Fitting an antibody to the helical surface of a DNA-packaging protein

A surface that mixes nonpolar and charged side chains poses a chemical problem: a binder gains by shielding hydrocarbon from water, but pays for any charge it buries without a partner. The target here, a DNA-packaging protein, presented such a site, mostly helical, with alanine, valine and leucine lying among acids and amides.

Target sequence: MAVGDEYLASVRHSVRLSSTVHDGELTDLINAARADLVLGGVLEAKANDETDPLIKKAVTTYVKAEFGLDNEDADRLRASYKEQRNGLSLSDSYIAAEGG

Starting antibody Fv: VH: QVQLVQSGAEVKKPGASVKVSCKASGYTFNHYFINWMRQAPGQGLEWMGWILPSVDYATYADKFQGRVTFTLDTSISTAYMELSRLRSDDTAVYYCARLVPLVRYKRIDKWGQGTLVTVSS VL: DVVMTQSPLSLPVTLGQPASISCRSSQSLLFSNGLTDLHWYLQKPGQSPQLLIYLGSNRYWGVPDRFSGSGSGTDFTLKISRVEAEDVGVYYCMQIWGLYFTFGQGTKLEIK

Backbone model:
């Protein structure tokens, strides 16, 4: 799914940017986070739901961890992201029903 | 019923590129990852990367970074793998395979028939 | 990358006898939800690989019950209770736990 302009702007601000020069990298990282959530078991429709605040928090945490070079907080942010992904993958609201 | 049908064998010269197609049927294409693997003659399986159609994102094994590109045509449920700057050691059978991302059923369960790419001078 | 190591690499077996294949990962494949991202494939001569066991111990649809998977963490085993002629081929373990997926080297099962 394409990343919405408002969602991208919110993520841009979370990494303390006002310029759109890095929007290509930010979009790529948002999509990487979405794909990782789906690989971890989060339902595709939920991972792409830009209105879901827990998904947005997880995606934003991932982007903060991976954006830029020499990020001193990267390990802490990666751990936080993994905890959020694991929590989502244990919630019936975010995973596919068991199928045959 | 779930099928992945790949394009036919290719013979290429070193330095050329190859684009292998993988047409999916029998399931909702956008919800499942497509993985690409290869197998050189007499060798084991090697993972090249995956693409998730519902999210415009692909990842590539380090060995292939910069030479391989995964693309999609979702209107015909087809994935593509393009490998550039071919070398003789790229001679292999290339496979696409579907990954089911459902948490209790996570698996790569369906494979294409394979596409032999031969790179010779 | 997670390194997957299979043992043995060559496995001659008498028909009707059991066979056992080991796979070891360089990192634990166990998630906090209790699931194990270790899978087993068989590639019969001249064919595409086919799924046997997913998530450590689950038999894929149509796979005979003589195949079983066990183990957790870093140490995994595929067992065949009674080897049949149709079981000939190369067996691979695969992890899809990490960001990048990796296969074991393969174990070639042959009838001796």

All structures and changes in binding came from a computational model, and none was measured. Residues are numbered sequentially along each chain. Each variant carried one swap and was compared with the parent, the best design up to that point.

The heavy-chain swap L102R replaced a CDR-H3 leucine that rested against target Ala96. The variant was predicted to bind better and became the parent. Arginine kept the same contact. Its charge may have suited the nearby acidic tail of the target, although no new salt bridge appeared.

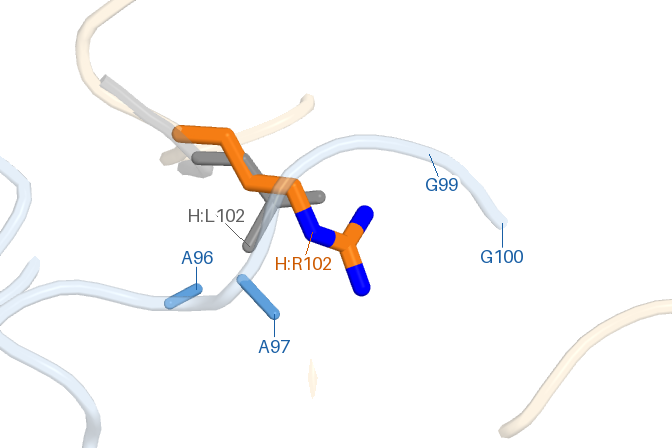
Heavy-chain L102R, with the old side chain gray, the new one orange, and target Ala96, Ala97, Gly99 and Gly100 blue. Throughout, dashed lines are the polar contacts of just the one model drawn; the description keeps to bonds found in a majority of the models.

In CDR-H1, heavy-chain F33K put lysine in place of a ring covering target Val38 and Leu39. Predicted affinity was far lower. No reliable pose emerged, but a charged group was probably a poor partner for these two nonpolar side chains.

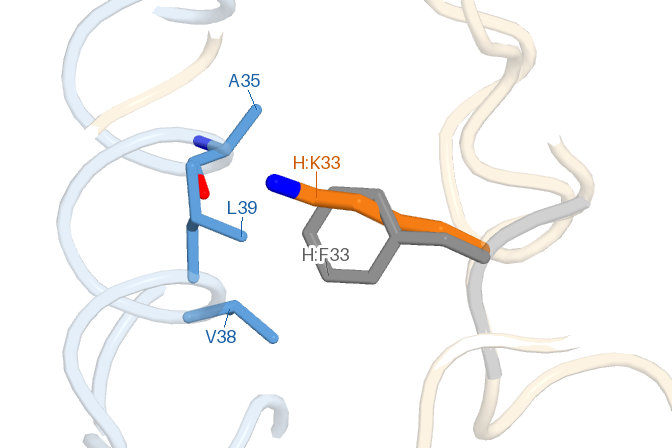
Heavy-chain F33K laid onto the parent's pose, with target Ala35, Val38 and Leu39.

Heavy-chain Y57L exchanged a CDR-H2 tyrosine that lay along target Asn31, Ala32 and Ala35. The swap was predicted to be strongly deleterious. The binding geometry became uncertain, perhaps because leucine could not span a turn of helix as the flat ring had.

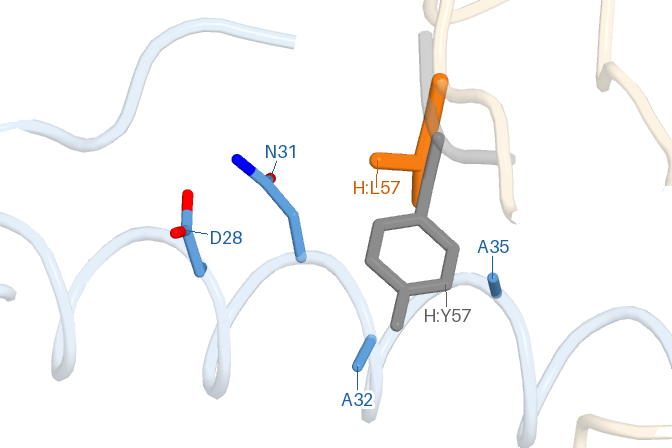
Heavy-chain Y57L beside target Asn31, Ala32 and Ala35.

Light-chain S32I, in CDR-L1, removed a serine that hydrogen-bonded to target Asn86. Predicted affinity was higher, and the swap was carried forward. Isoleucine packed against target Asn86, Ser89 and Leu90, suggesting that added burial outweighed the lost bond. Light-chain Asn33 gave up target Leu90, while light-chain Phe31 and Leu99 reached target Gly40 and Asp36, respectively, and heavy-chain Val103 met target Ser89.

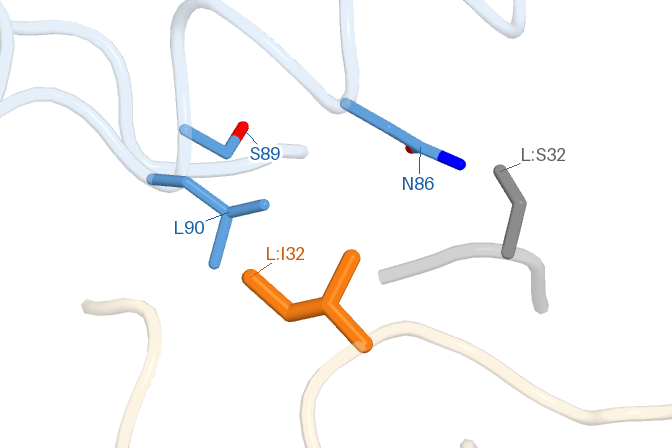
Light-chain S32I with target Asn86, Ser89 and Leu90, the old binder laid onto the new pose.

Heavy-chain P101Y substituted tyrosine for a CDR-H3 proline that touched target Val38. This variant was predicted to bind far worse. The antibody took a different pose, with tyrosine hydrogen-bonding to target Lys46 and Asp52 and contacting Ser93 and Tyr94. The original arrangement probably depended on proline's compactness or rigidity, and the new contacts did not compensate.

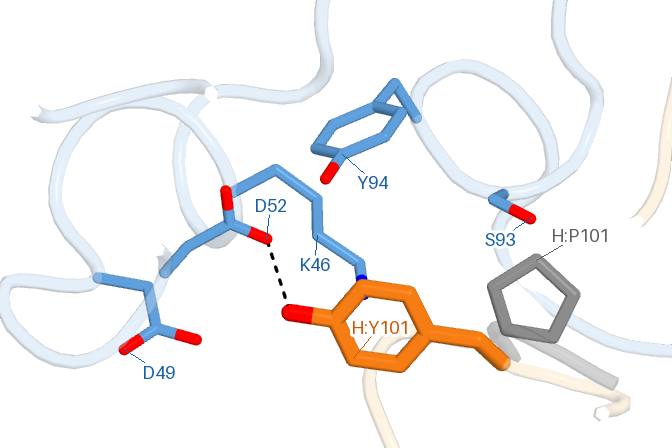
Heavy-chain P101Y with target Lys46, Asp52, Ser93 and Tyr94, the old binder laid onto the new pose.

Heavy-chain F33L returned to the phenylalanine over target Val38 and Leu39. Predicted affinity was lower. Leucine only grazed Leu39, although heavy-chain Ser54 gained a backbone hydrogen bond with target Asn48. Taken with the lysine variant, this suggested that the position needed the ring's reach as well as its nonpolar character.

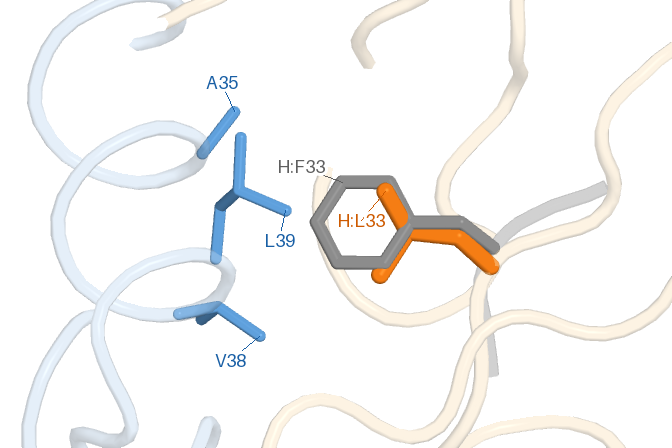
Heavy-chain F33L facing target Ala35, Val38 and Leu39.

In CDR-H2, heavy-chain L52G deleted a side chain seated on target Ala35 and Val38. The variant was predicted to bind much worse. Glycine made no lasting contact, and light-chain Phe101 lost target Leu39. Heavy-chain Trp50 and Val55 picked up contacts on the same helix, but apparently could not replace the leucine's packing.

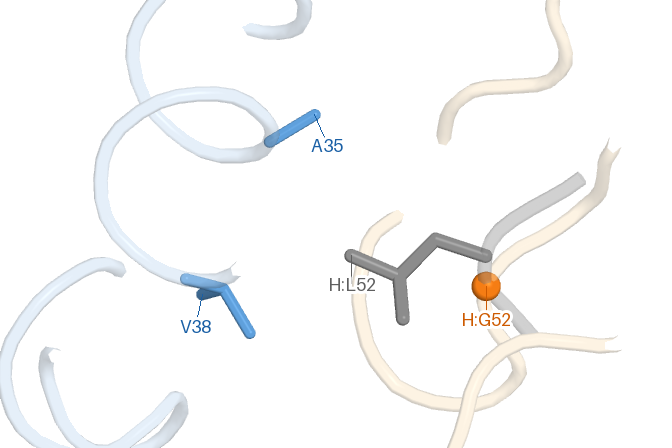
Heavy-chain L52G opposite target Ala35 and Val38.

Light-chain I96R altered a CDR-L3 isoleucine that merely brushed target Leu39. It was predicted to be highly deleterious. Arginine packed against Leu39, and heavy-chain Lys106 gained a hydrogen bond to that residue's backbone, but the new charge lay near target Arg85. Repulsion was a likely cost, along with the contacts lost between light-chain Ile32 and target Ser89 and between light-chain Phe101 and target Leu39.

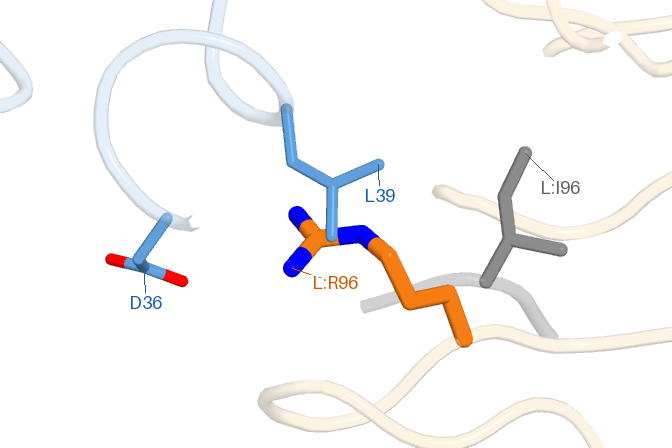
Light-chain I96R near target Asp36 and Leu39.

Heavy-chain V55T traded a methyl for a hydroxyl on a CDR-H2 valine that contacted target Asn31. The variant was predicted to bind worse. Threonine only skimmed target Met1 and Glu44, while heavy-chain Trp50 gained target Leu39. Since valine and threonine are similar in shape, the added polarity was probably responsible.

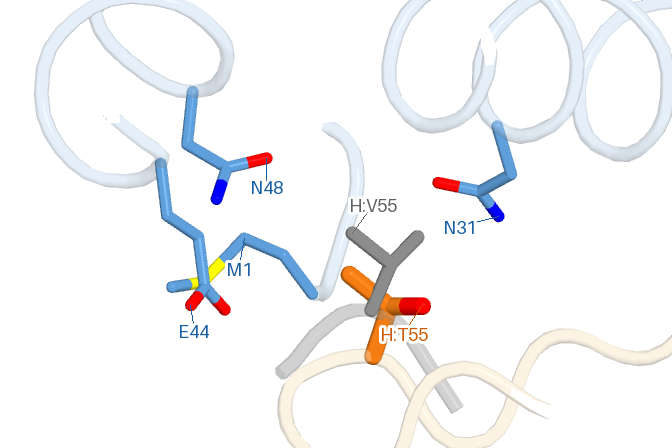
Heavy-chain V55T among target Met1, Asn31, Glu44 and Asn48.

Light-chain I32L moved the branch point of the side chain lying on target Asn86, Ser89 and Leu90. The swap was predicted to be roughly neutral, and the parent kept isoleucine. Leucine touched the same residues, so this patch seemed to accept either shape.

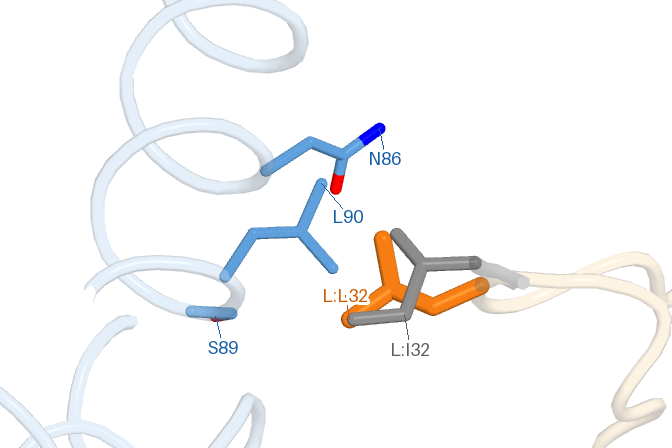
Light-chain I32L against target Asn86, Ser89 and Leu90.

Heavy-chain K106V shortened a CDR-H3 residue that leaned on target Leu39. Predicted affinity was much lower. Valine scarcely reached the leucine, and contacts shifted elsewhere: despite some gains, light-chain Phe31 lost target Gly40 and light-chain Ile32 lost target Leu90. Lysine's length may have mattered, as may its amine, since it had hydrogen-bonded to the Leu39 backbone in the starting design.

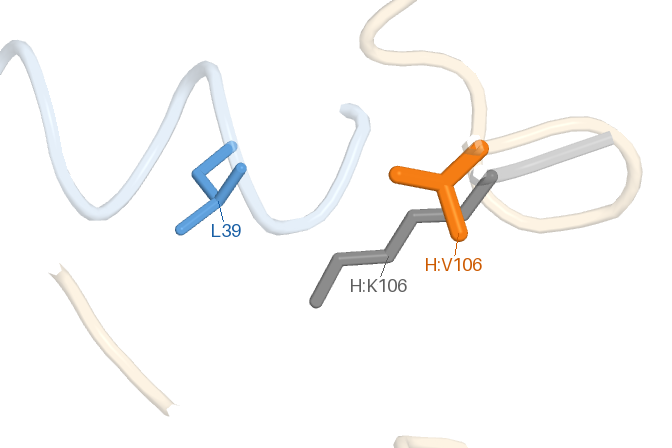
Heavy-chain K106V beside target Leu39.

Heavy-chain L99G stripped away another CDR-H3 side chain in contact with target Leu39. The variant was predicted to bind far worse. It could not be placed with confidence, but a cavity beside Leu39 and a more flexible loop were both plausible causes.

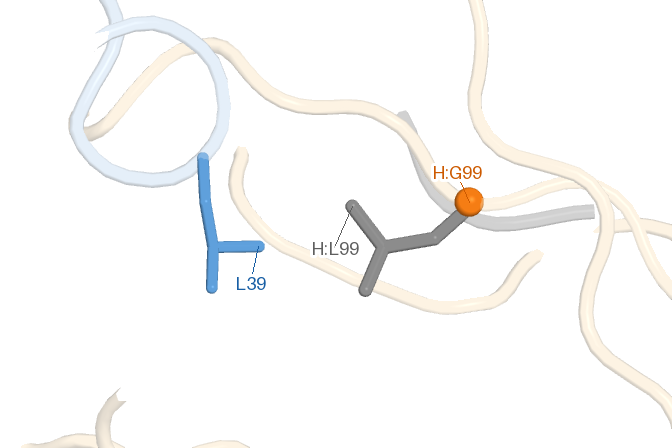
Heavy-chain L99G near target Leu39.

Heavy-chain S54W introduced tryptophan where a CDR-H2 serine sat against target Glu44. This was predicted to be severely deleterious. The model settled on no dependable arrangement, possibly because the indole ring had too little room.

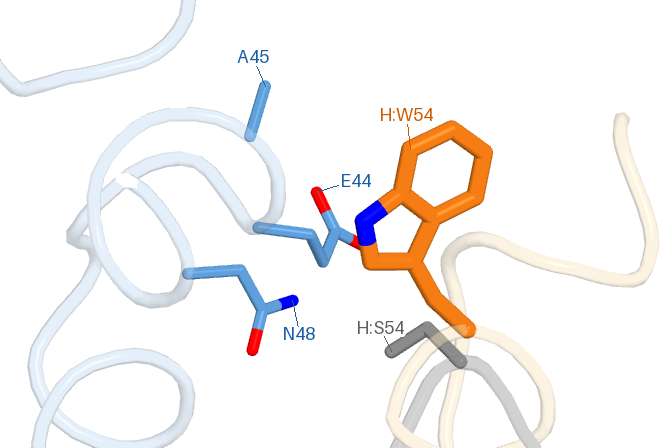
Heavy-chain S54W with target Glu44, Ala45 and Asn48.

Light-chain L99F enlarged the CDR-L3 leucine that touched target Asp36. The variant was predicted to bind better and became the parent. Phenylalanine retained Asp36 and extended to target Ala32, one helical turn away, so broader coverage of the helix was the likely benefit. Heavy-chain Ser54 also gained a backbone hydrogen bond with target Asn48.

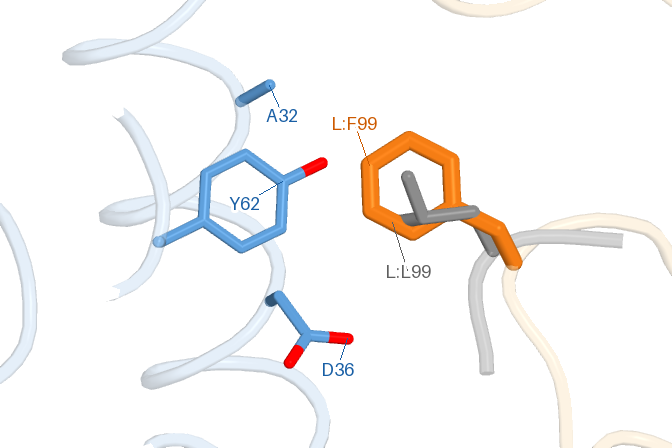
Light-chain L99F alongside target Ala32, Asp36 and Tyr62.

Heavy-chain S54Q replaced that serine, which now engaged both target Glu44 and Asn48. Predicted affinity was far lower. Glutamine still met Glu44 and formed a main-chain hydrogen bond with target Met1, but the Asn48 bond disappeared and light-chain Ile32 lost target Asn86. Like the tryptophan variant, this pointed to a size limit.

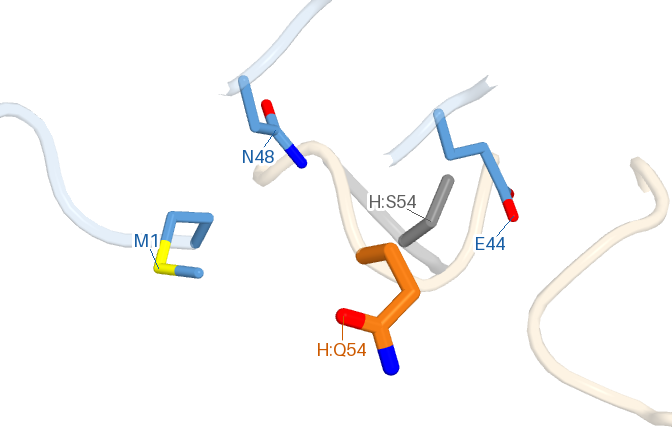
Heavy-chain S54Q with target Met1, Glu44 and Asn48.

Heavy-chain K106L put leucine in place of the lysine resting on target Leu39. The swap was predicted to be strongly deleterious, and no trustworthy pose was obtained. With both valine and leucine disfavored, hydrocarbon alone seemed unable to replace lysine's reach and charged tip.

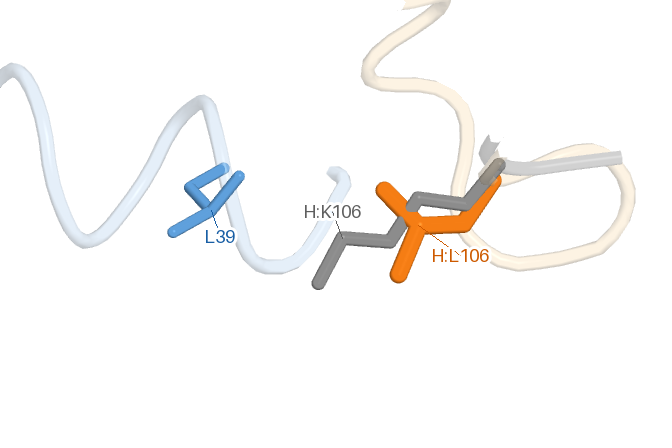
Heavy-chain K106L next to target Leu39.

Heavy-chain V103K changed a CDR-H3 valine that only lightly touched target Gly40, Gly41, Ser89 and Ile95. The variant was predicted to bind worse. Lysine packed against Ser89 and hydrogen-bonded to its backbone, but heavy-chain Arg104 lost its packing with target Glu98. That loss and the cost of partly burying a charge may have exceeded the gain.

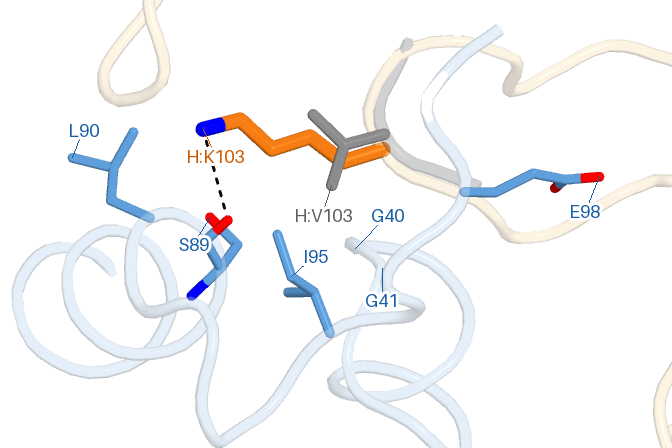
Heavy-chain V103K amid target Gly40, Gly41, Ser89, Ile95 and Glu98.

The best design combined heavy-chain L102R with light-chain S32I and L99F. Its predicted affinity was far higher than that of the starting antibody, and its interface was modelled with confidence.

Final antibody Fv: VH: QVQLVQSGAEVKKPGASVKVSCKASGYTFNHYFINWMRQAPGQGLEWMGWILPSVDYATYADKFQGRVTFTLDTSISTAYMELSRLRSDDTAVYYCARLVPRVRYKRIDKWGQGTLVTVSS VL: DVVMTQSPLSLPVTLGQPASISCRSSQSLLFINGLTDLHWYLQKPGQSPQLLIYLGSNRYWGVPDRFSGSGSGTDFTLKISRVEAEDVGVYYCMQIWGFYFTFGQGTKLEIK

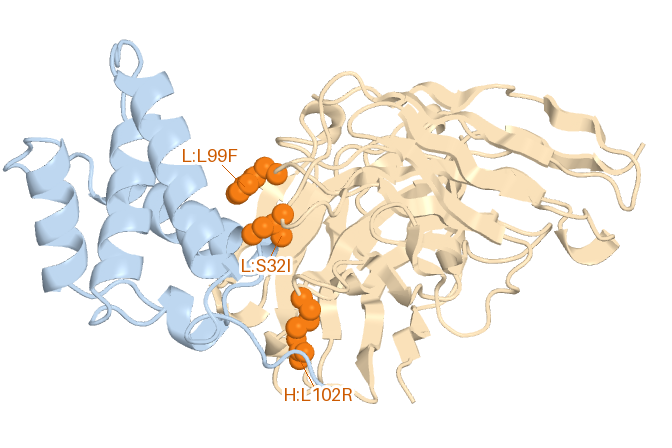
The final complex, with the target pale blue, the antibody pale orange, and side chains that differ from the start as orange spheres.

Overall, the predictions favored close coverage of the target helix bearing Ala32, Ala35, Val38 and Leu39. On the heavy chain, that meant aromatic rings at positions 33 and 57, leucines at 52 and 99, valine at 55, proline at 101 and a long, charged lysine at 106. On the light chain, they favored phenylalanine at 99 over the same helix, and isoleucine or leucine at 32 against target Asn86, Ser89 and Leu90. Around this core, the preferred heavy-chain residues were a small serine at 54, arginine at 102 and valine at 103.

The predictions argued against trimming or adding polarity to the nonpolar side chains on the central helix, enlarging heavy-chain positions 54 and 101, and placing positive charge near target Arg85. A new hydrogen bond was not enough to raise predicted affinity when it came at the expense of existing packing.